Biochemist: What surface does this binder cover? The target is a putative pyridoxamine 5'-phosphate oxidase-related protein from Actinomycetes.

Target: MIDGEIGERLALAQTAWFTSVRPDRSPHTVPVWFVHDEAGLWVASSPSSRKIANVRLNDQVSLAVDGSGGEPLVALAGADILDDVPDHPRVVANFARKYGGFDITTESYSGPLVLLRLTITRWLLEGSAQ

Starting binder: SEEEKKLLRKQIKEAFKDIMEILSSLSEMYSDGVENHSEDDIKEHLEQLGWTIAAFNNFVKLLKKLN

Computed backbone of the complex, before any changes:
């Protein structure tokens, strides 16, 4: 469950580093945008990206937020790929609000975007101590 | 409102920081030799960089409209 101080940090942080597993079992780590709600995290992606291809074969992923600031948030999650982005209007609105009008229903040159719904299974780090 | 302006200034600062971070990662790949890095990694970095640059511009436009 995401609320309180973690939710405030996730609302302000813009870029996270998303790791998925390649078919050869090596990691693939790239920058992504994300939003959150009480149930988890959401990532918008081009459907033809390596991270989507990886998730189709292995849904185990991680997301690292604010790692360079000394107060990292690191989550392990299961990822679901959702193809019909307009069916998630609250998520669409959250991306637009967070990223200066970014419209995930129209923002792709290679076709419509997809959503990765991340259900957090474990927090590895929840910020640094005092 | 002043609260909206304050938030937008934070968003601009964060977007700029992220542009620099993505560029730094790309710079290391190019310094190492682009042929030694996955084309997919480079492509996804470039895509995210483009989105972040567009967001920076839009945050600035929004801040200017509040003045």
């Amino acid at each position: 469950m995401i609320d309180g101080e973690i939710g405030e940090r996730l609302a302000l942080a813009q870029t996270a580093w998303f790791t998925s597993v390649r078919p050869d079992r090596s990691p693939h780590t790239v920058p992504v945008w994300f939003v959150h709600d009480e149930a988890g995290l959401w990532v918008a992606s081009s459907p033809s990206s390596r991270k989507i291809a990886n998730v189709r074969l292995n849904d185990q992923v991680s997301l690292a937020v604010d790692g360079s600031g000394g107060e990292p948030l690191v989550a392990l999650a299961g990822a679901d790929i959702l193809d019909d982005v307009p069916d998630h209007p609250r998520v669409v609105a959250n991306f637009a609000r967070k990223y200066g009008g970014f419209d995930i229903t129209t923002e792709s040159y290679s076709g419509p975007l997809v959503l990765l719904r991340l259900t957090i299974t474990r927090w590895l780090l929840e910020g640094s101590a005092q | 409102s002043e609260e909206e302006k304050k938030l937008l200034r934070k968003q601009i600062k964060e977007a700029f920081k992220d542009i620099m971070e993505i560029l730094s990662s790309l710079s290391e790949m190019y310094s190492d030799g682009v042929e030694n890095h996955s084309e997919d990694d480079i492509k996804e970095h470039l895509e995210q960089l483009g989105w972040t640059i567009a967001a920076f511009n839009n945050f600035v436009k929004l801040l200017k409209k509040l003045n």

Structural biologist: The binder's two helices lie across target strands bearing Trp17 and Pro31, and reach neighbouring loops and the basic pair Arg50 and Lys51. All structures and outcomes here are computed, with no affinity measured.

Biochemist: Does E14D with D18L do anything to binding at all?

Structural biologist: Yes, it greatly weakens predicted binding. In the first helix, Glu14 touches the target's Gln14, and Asp18 hydrogen-bonds to its Thr15. Leucine's side chain cannot make those bonds, a possible cause, but the candidate has no reliable placement to inspect.

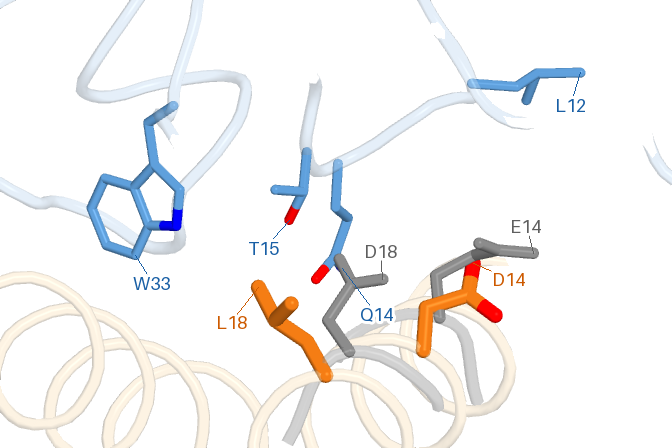
D18L and E14D near the target's Leu12, Gln14 and Thr15, with old side chains gray, new ones orange and target residues blue. Each close-up shows one of several predicted models, with close polar atoms joined by dashes; the text counts only contacts that most of the models share.

Biochemist: Would the Q11M, L66S candidate bind less well than the running best?

Structural biologist: No, about as well in the prediction, so the start stands. Met11 keeps the backbone hydrogen bond to the target's Gln14, and position 66, ending the second helix, has no lasting contact either way.

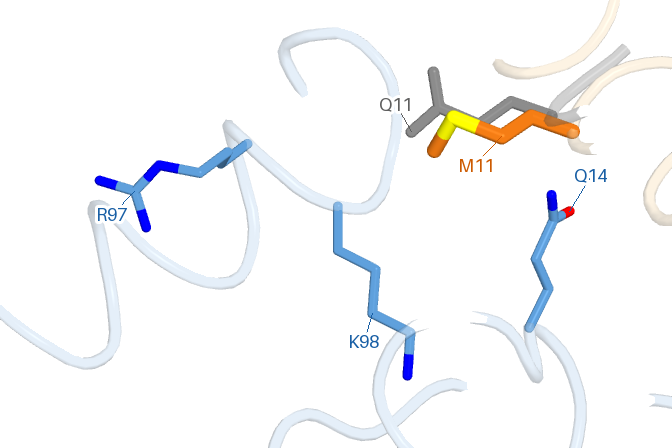
Q11M with the target's Gln14, Arg97 and Lys98.

Biochemist: Tell me whether D18H with A55Y gains or loses affinity.

Structural biologist: It loses a great deal of predicted affinity, and its position is uncertain. Ala55, in the second helix, lies against the target's Trp33. Tyrosine may crowd that spot, or histidine may disrupt the bonds to Thr15.

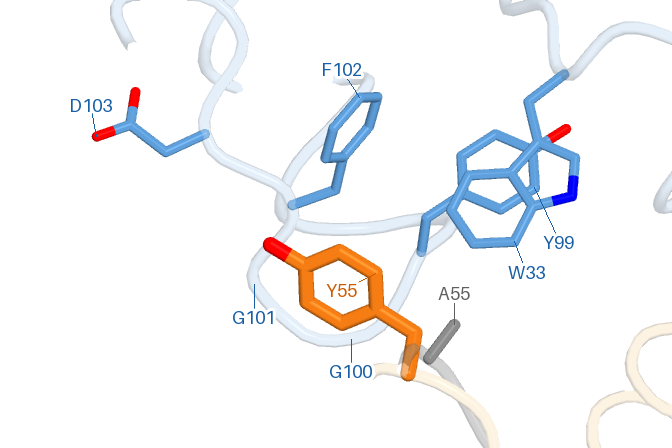
A55Y with the target's Trp33, Tyr99 and Phe102.

Biochemist: Is the W51I variant a stronger binder?

Structural biologist: No, it is predicted to be far weaker, with no dependable docking. Trp51, midway along the second helix, meets the target's Trp33, Phe102 and Leu113. Isoleucine is hydrophobic too, but probably too small to span that patch.

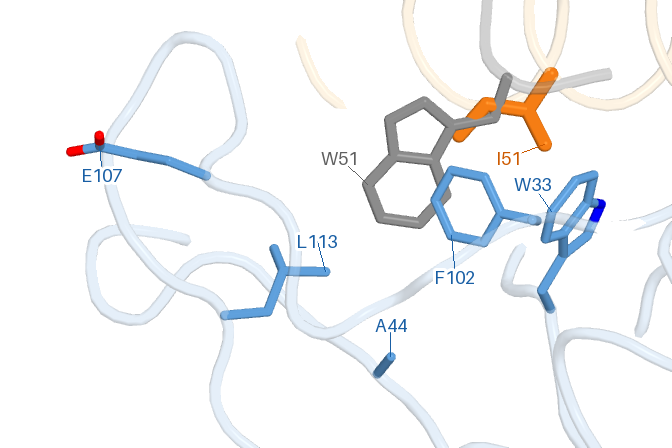
W51I with the target's Trp33, Phe102 and Leu113.

Biochemist: Would you expect S25A with E47Q to loosen the hold?

Structural biologist: Yes, the modelled hold loosens. Position 25, in the first helix, grazes the target's Trp17 either way. In the second, Gln47 loses the hydrogen bond Glu47 makes to the target's Ser46, perhaps because a neutral amide is a poorer acceptor.

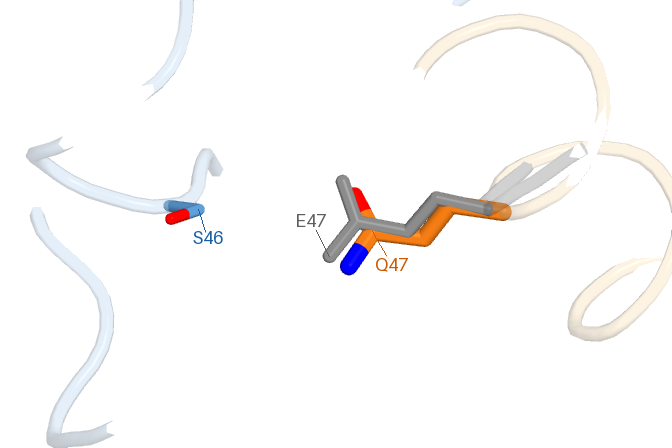
E47Q with the target's Ser46.

Biochemist: Does H45T make any difference to binding?

Structural biologist: Yes, it strengthens predicted binding and becomes the running best. His45, in the second helix, touches the target's Trp17, Val30 and Pro31, while threonine keeps only Pro31. The contacts alone don't explain the gain.

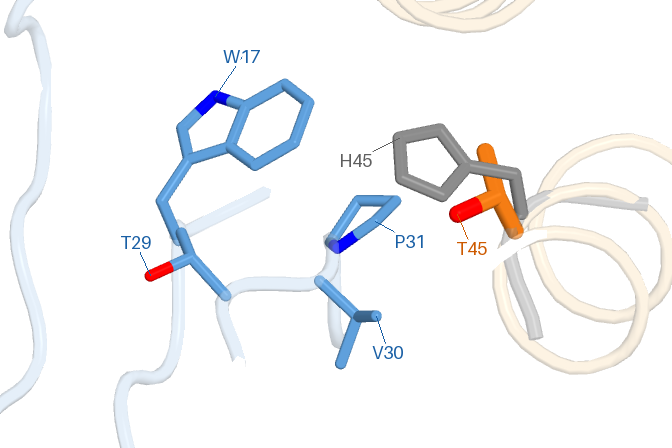
H45T with the target's Trp17, Val30 and Pro31.

Biochemist: Would adding Q48T and N58R make it bind less well?

Structural biologist: No, it is predicted to bind better, and both second-helix mutations carry forward. Thr48 gives up Gln48's contact with the target's Trp33 but hydrogen-bonds to the Pro31 backbone. Asn58 bonds only to the Gly100 backbone, whereas the longer, positive arginine also reaches Gly101 and Phe102 and forms a salt bridge with Glu107.

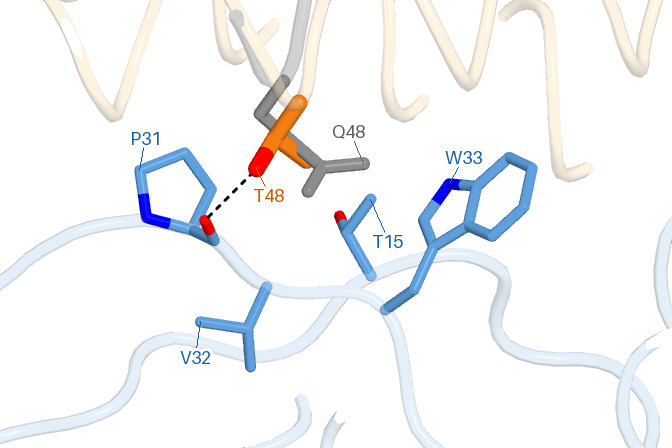
Q48T with the target's Pro31, Val32 and Trp33.

Biochemist: Does E44Y with R58Y gain or lose affinity?

Structural biologist: It loses heavily in the prediction, leaving no trustworthy arrangement. Glu44, in the second helix, hydrogen-bonds to the target's His28 and Arg50 backbone and pairs with Lys51. Tyrosines remove the charges behind both that salt bridge and Arg58's, so either could be responsible.

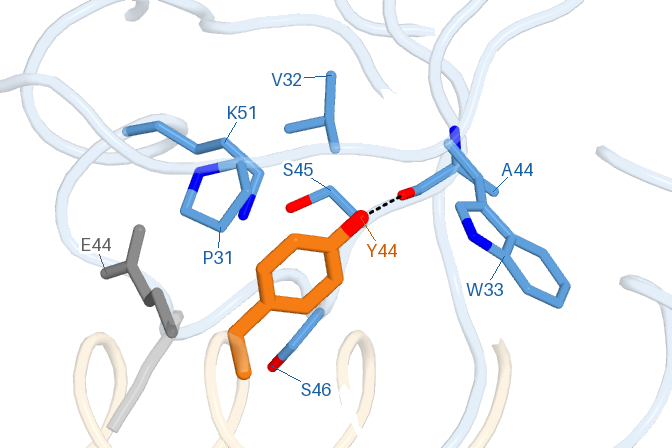
E44Y with the target's Pro31, Ser46 and Lys51.

Biochemist: Is the A15T candidate a stronger binder?

Structural biologist: No, it is expected to bind about as well, and isn't kept. This first-helix alanine touches the target's Gln14. Threonine hydrogen-bonds to it, but the binder's Arg58 loses its bond to Gly100, possibly cancelling the benefit.

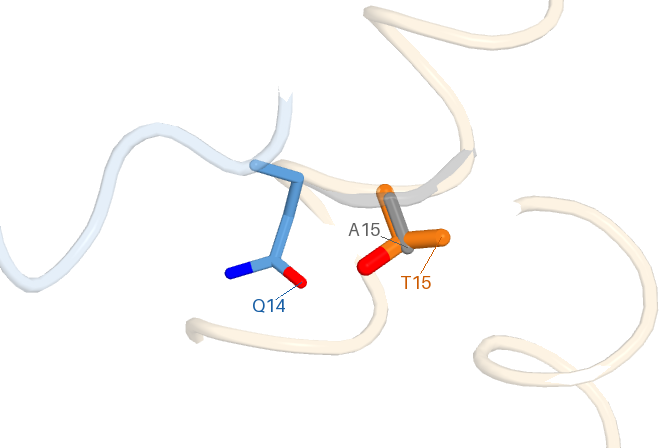
A15T with the target's Gln14.

Biochemist: Would you expect D18S with S38P to loosen the hold?

Structural biologist: No, the predicted hold tightens, making this the running best. Ser18 preserves the hydrogen bonds to the target's Thr15 with a smaller, uncharged group. Pro38, in the loop between the helices, touches the target's Arg22, where serine has no stable contact, and may stiffen the turn. Either could supply the gain.

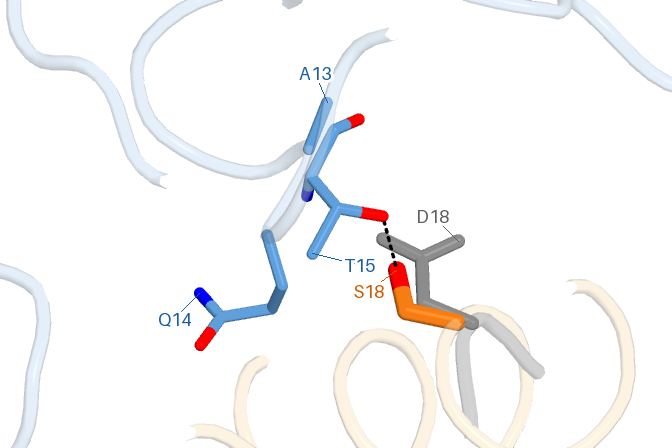
D18S with the target's Ala13, Gln14 and Thr15.

Biochemist: Does E14N with E44D do anything to binding?

Structural biologist: Yes, it weakens it in the model. Glu14 now rests against the target's Leu12, and asparagine bonds to that backbone instead. Asp44 keeps Val30 and the Lys51 salt bridge but loses His28, Ser49 and Arg50, suggesting it is too short.

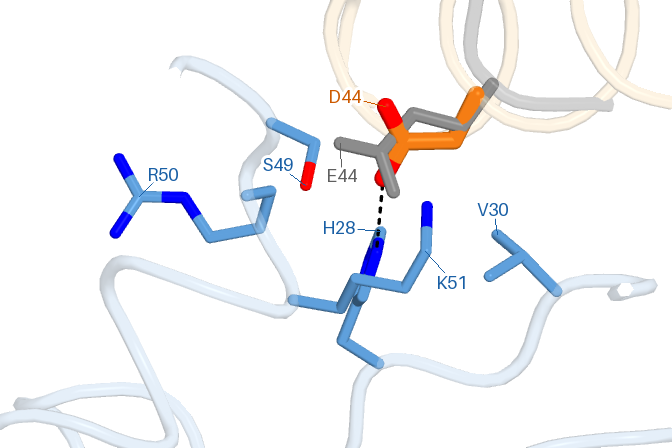
E44D with the target's His28, Arg50 and Lys51.

Biochemist: Would K10F with E44R bind less well than the running best?

Structural biologist: Yes, far less well by prediction. Phe10, in the first helix, only brushes the target's Leu12, which lysine lies against. Arg44 loses glutamate's hydrogen bonds and salt bridge, and the binder's Asp40 no longer pairs with Arg50. A positive charge beside Arg50 and Lys51 is probably repelled.

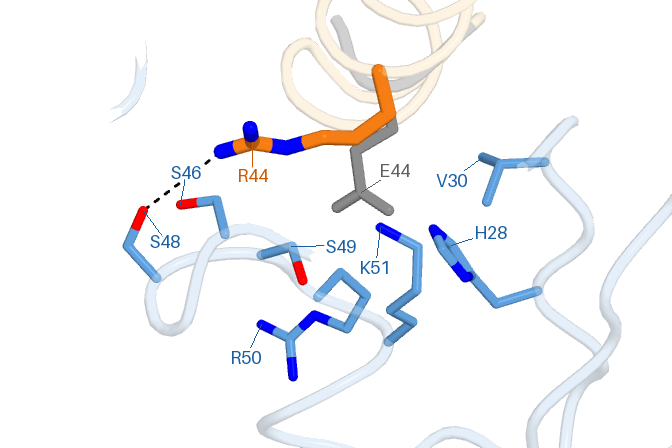
E44R with the target's His28, Arg50 and Lys51.

Biochemist: Tell me whether E14M with T52S gains or loses affinity.

Structural biologist: It loses predicted affinity. Met14 still touches the target's Leu12, and Ser52, in the second helix, keeps threonine's hydrogen bond to Trp33. Elsewhere the binder's Arg58 loses Gly101 and its Phe59 loses Gln14, but the cause is unclear.

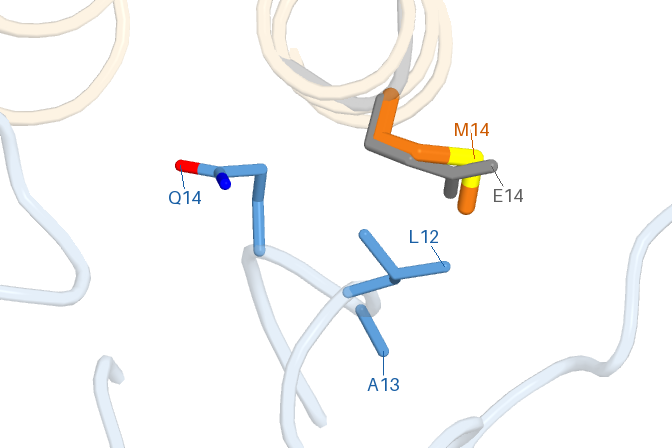
E14M with the target's Leu12, Ala13 and Gln14.

Biochemist: Is the T48Q reversion a stronger binder?

Structural biologist: No, it is computed to be weaker. Glutamine regains the target's Trp33 but loses the hydrogen bond to the Pro31 backbone. This single mutation supports threonine's own contribution, probably through a well-placed hydroxyl.

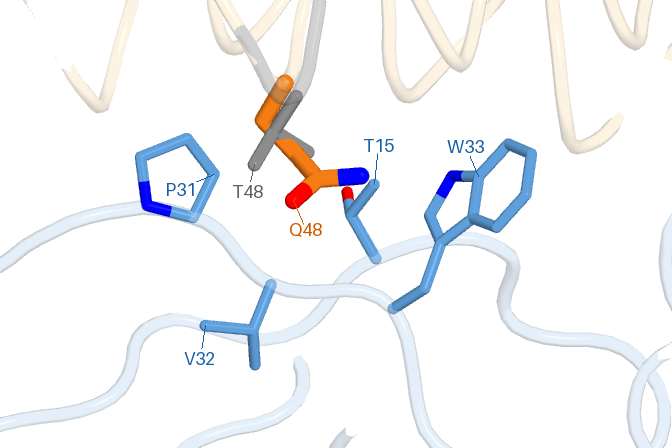
T48Q with the target's Pro31, Val32 and Trp33.

Biochemist: Would T45H with R58K loosen the hold?

Structural biologist: No, the predicted hold is unchanged, and the running best stays. His45 recovers the target's Trp17 and Val30. Lys58 loses the Gly101 bond but keeps Gly100, Phe102 and the Glu107 salt bridge. Threonine's earlier advantage may depend on context, or be offset here.

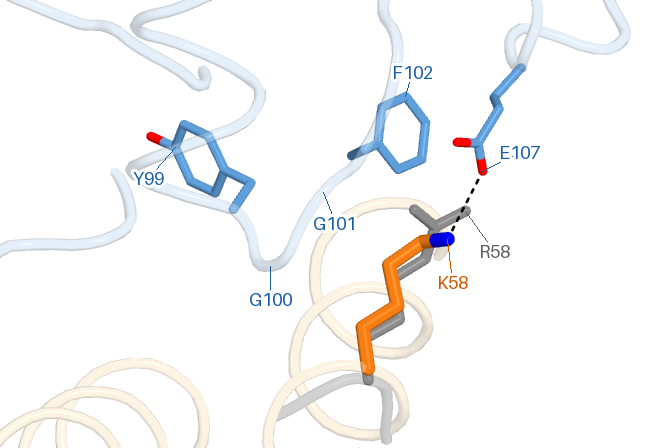
R58K with the target's Gly100, Phe102 and Glu107.

Biochemist: Does E21Q with R58K affect binding at all?

Structural biologist: Not really, it's neutral in the prediction and isn't adopted. Gln21, in the first helix, removes a negative charge near the target's Asp66 but gives up glutamate's hydrogen bond to Trp17, perhaps an even trade. Lys58 again pairs with Glu107.

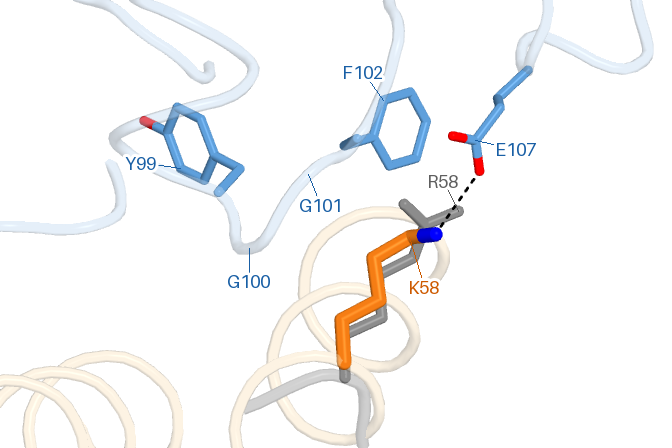
R58K with the target's Gly101, Phe102 and Glu107.

Biochemist: Would A15H with A55W bind less well than the running best?

Structural biologist: Yes, it is predicted to bind much less well. His15 adds a hydrogen bond to the target's Gln14 and touches Tyr99, while Trp55 extends beyond Trp33 to Tyr99 and Phe102. However, the binder's Arg58 loses Gly100, Gly101 and Phe102, so the added bulk may displace it.

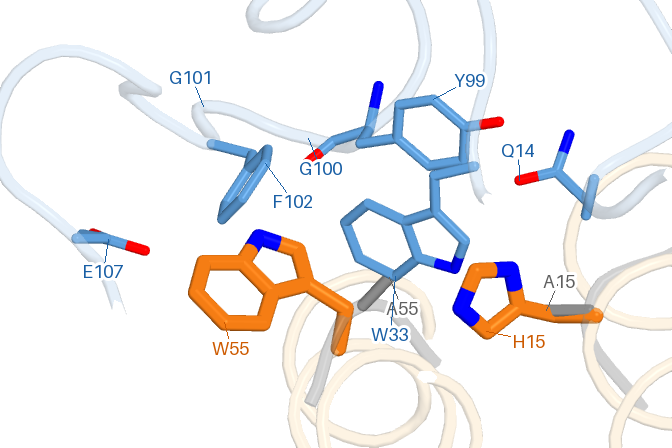
A55W and A15H with the target's Gln14, Trp33, Tyr99 and Phe102.

Biochemist: Does S25A alone gain or lose affinity?

Structural biologist: Neither; predicted affinity is unchanged, and serine stays. Both residues touch the target's Trp17, so the hydroxyl seems dispensable. That points to E47Q for the earlier loss, although the background differs.

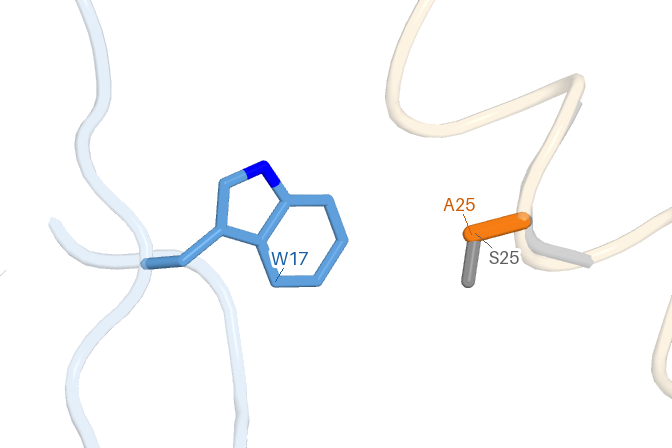
S25A with the target's Trp17.

Biochemist: Which candidate is best overall?

Structural biologist: The one carrying D18S, S38P, H45T, Q48T and N58R. It has a confidently modelled interface and is predicted to bind far better than the start.

Final binder: SEEEKKLLRKQIKEAFKSIMEILSSLSEMYSDGVENHPEDDIKETLETLGWTIAAFNRFVKLLKKLN

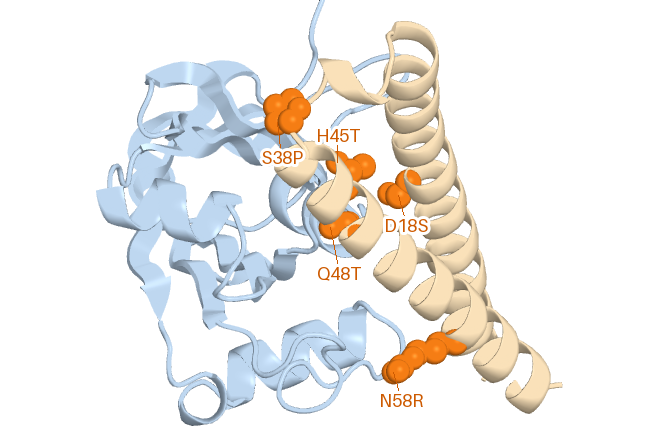
The final complex, with the target pale blue, the binder pale orange and side chains that differ from the start as orange spheres.

Biochemist: So what does this target want from a binder?

Structural biologist: The predictions favor tryptophan at binder position 51, against the target's Trp33 and Leu113, and threonine at 48, bonded to the Pro31 backbone. They favor the binder's acidic Asp40, Asp41 and Glu44 facing the target's Arg50, Arg22 and Lys51, though only 44 is varied, always alongside another mutation.

The best design also has a small hydrogen-bonding residue at 18 for Thr15, proline at 38, threonine at 45 and a long positive side chain at 58 for Glu107, where lysine appears to serve too. Avoid shrinking Trp51 and, judging from paired mutations, avoid shortening Glu44 or changing its charge, or putting bulky residues at 18 or 55.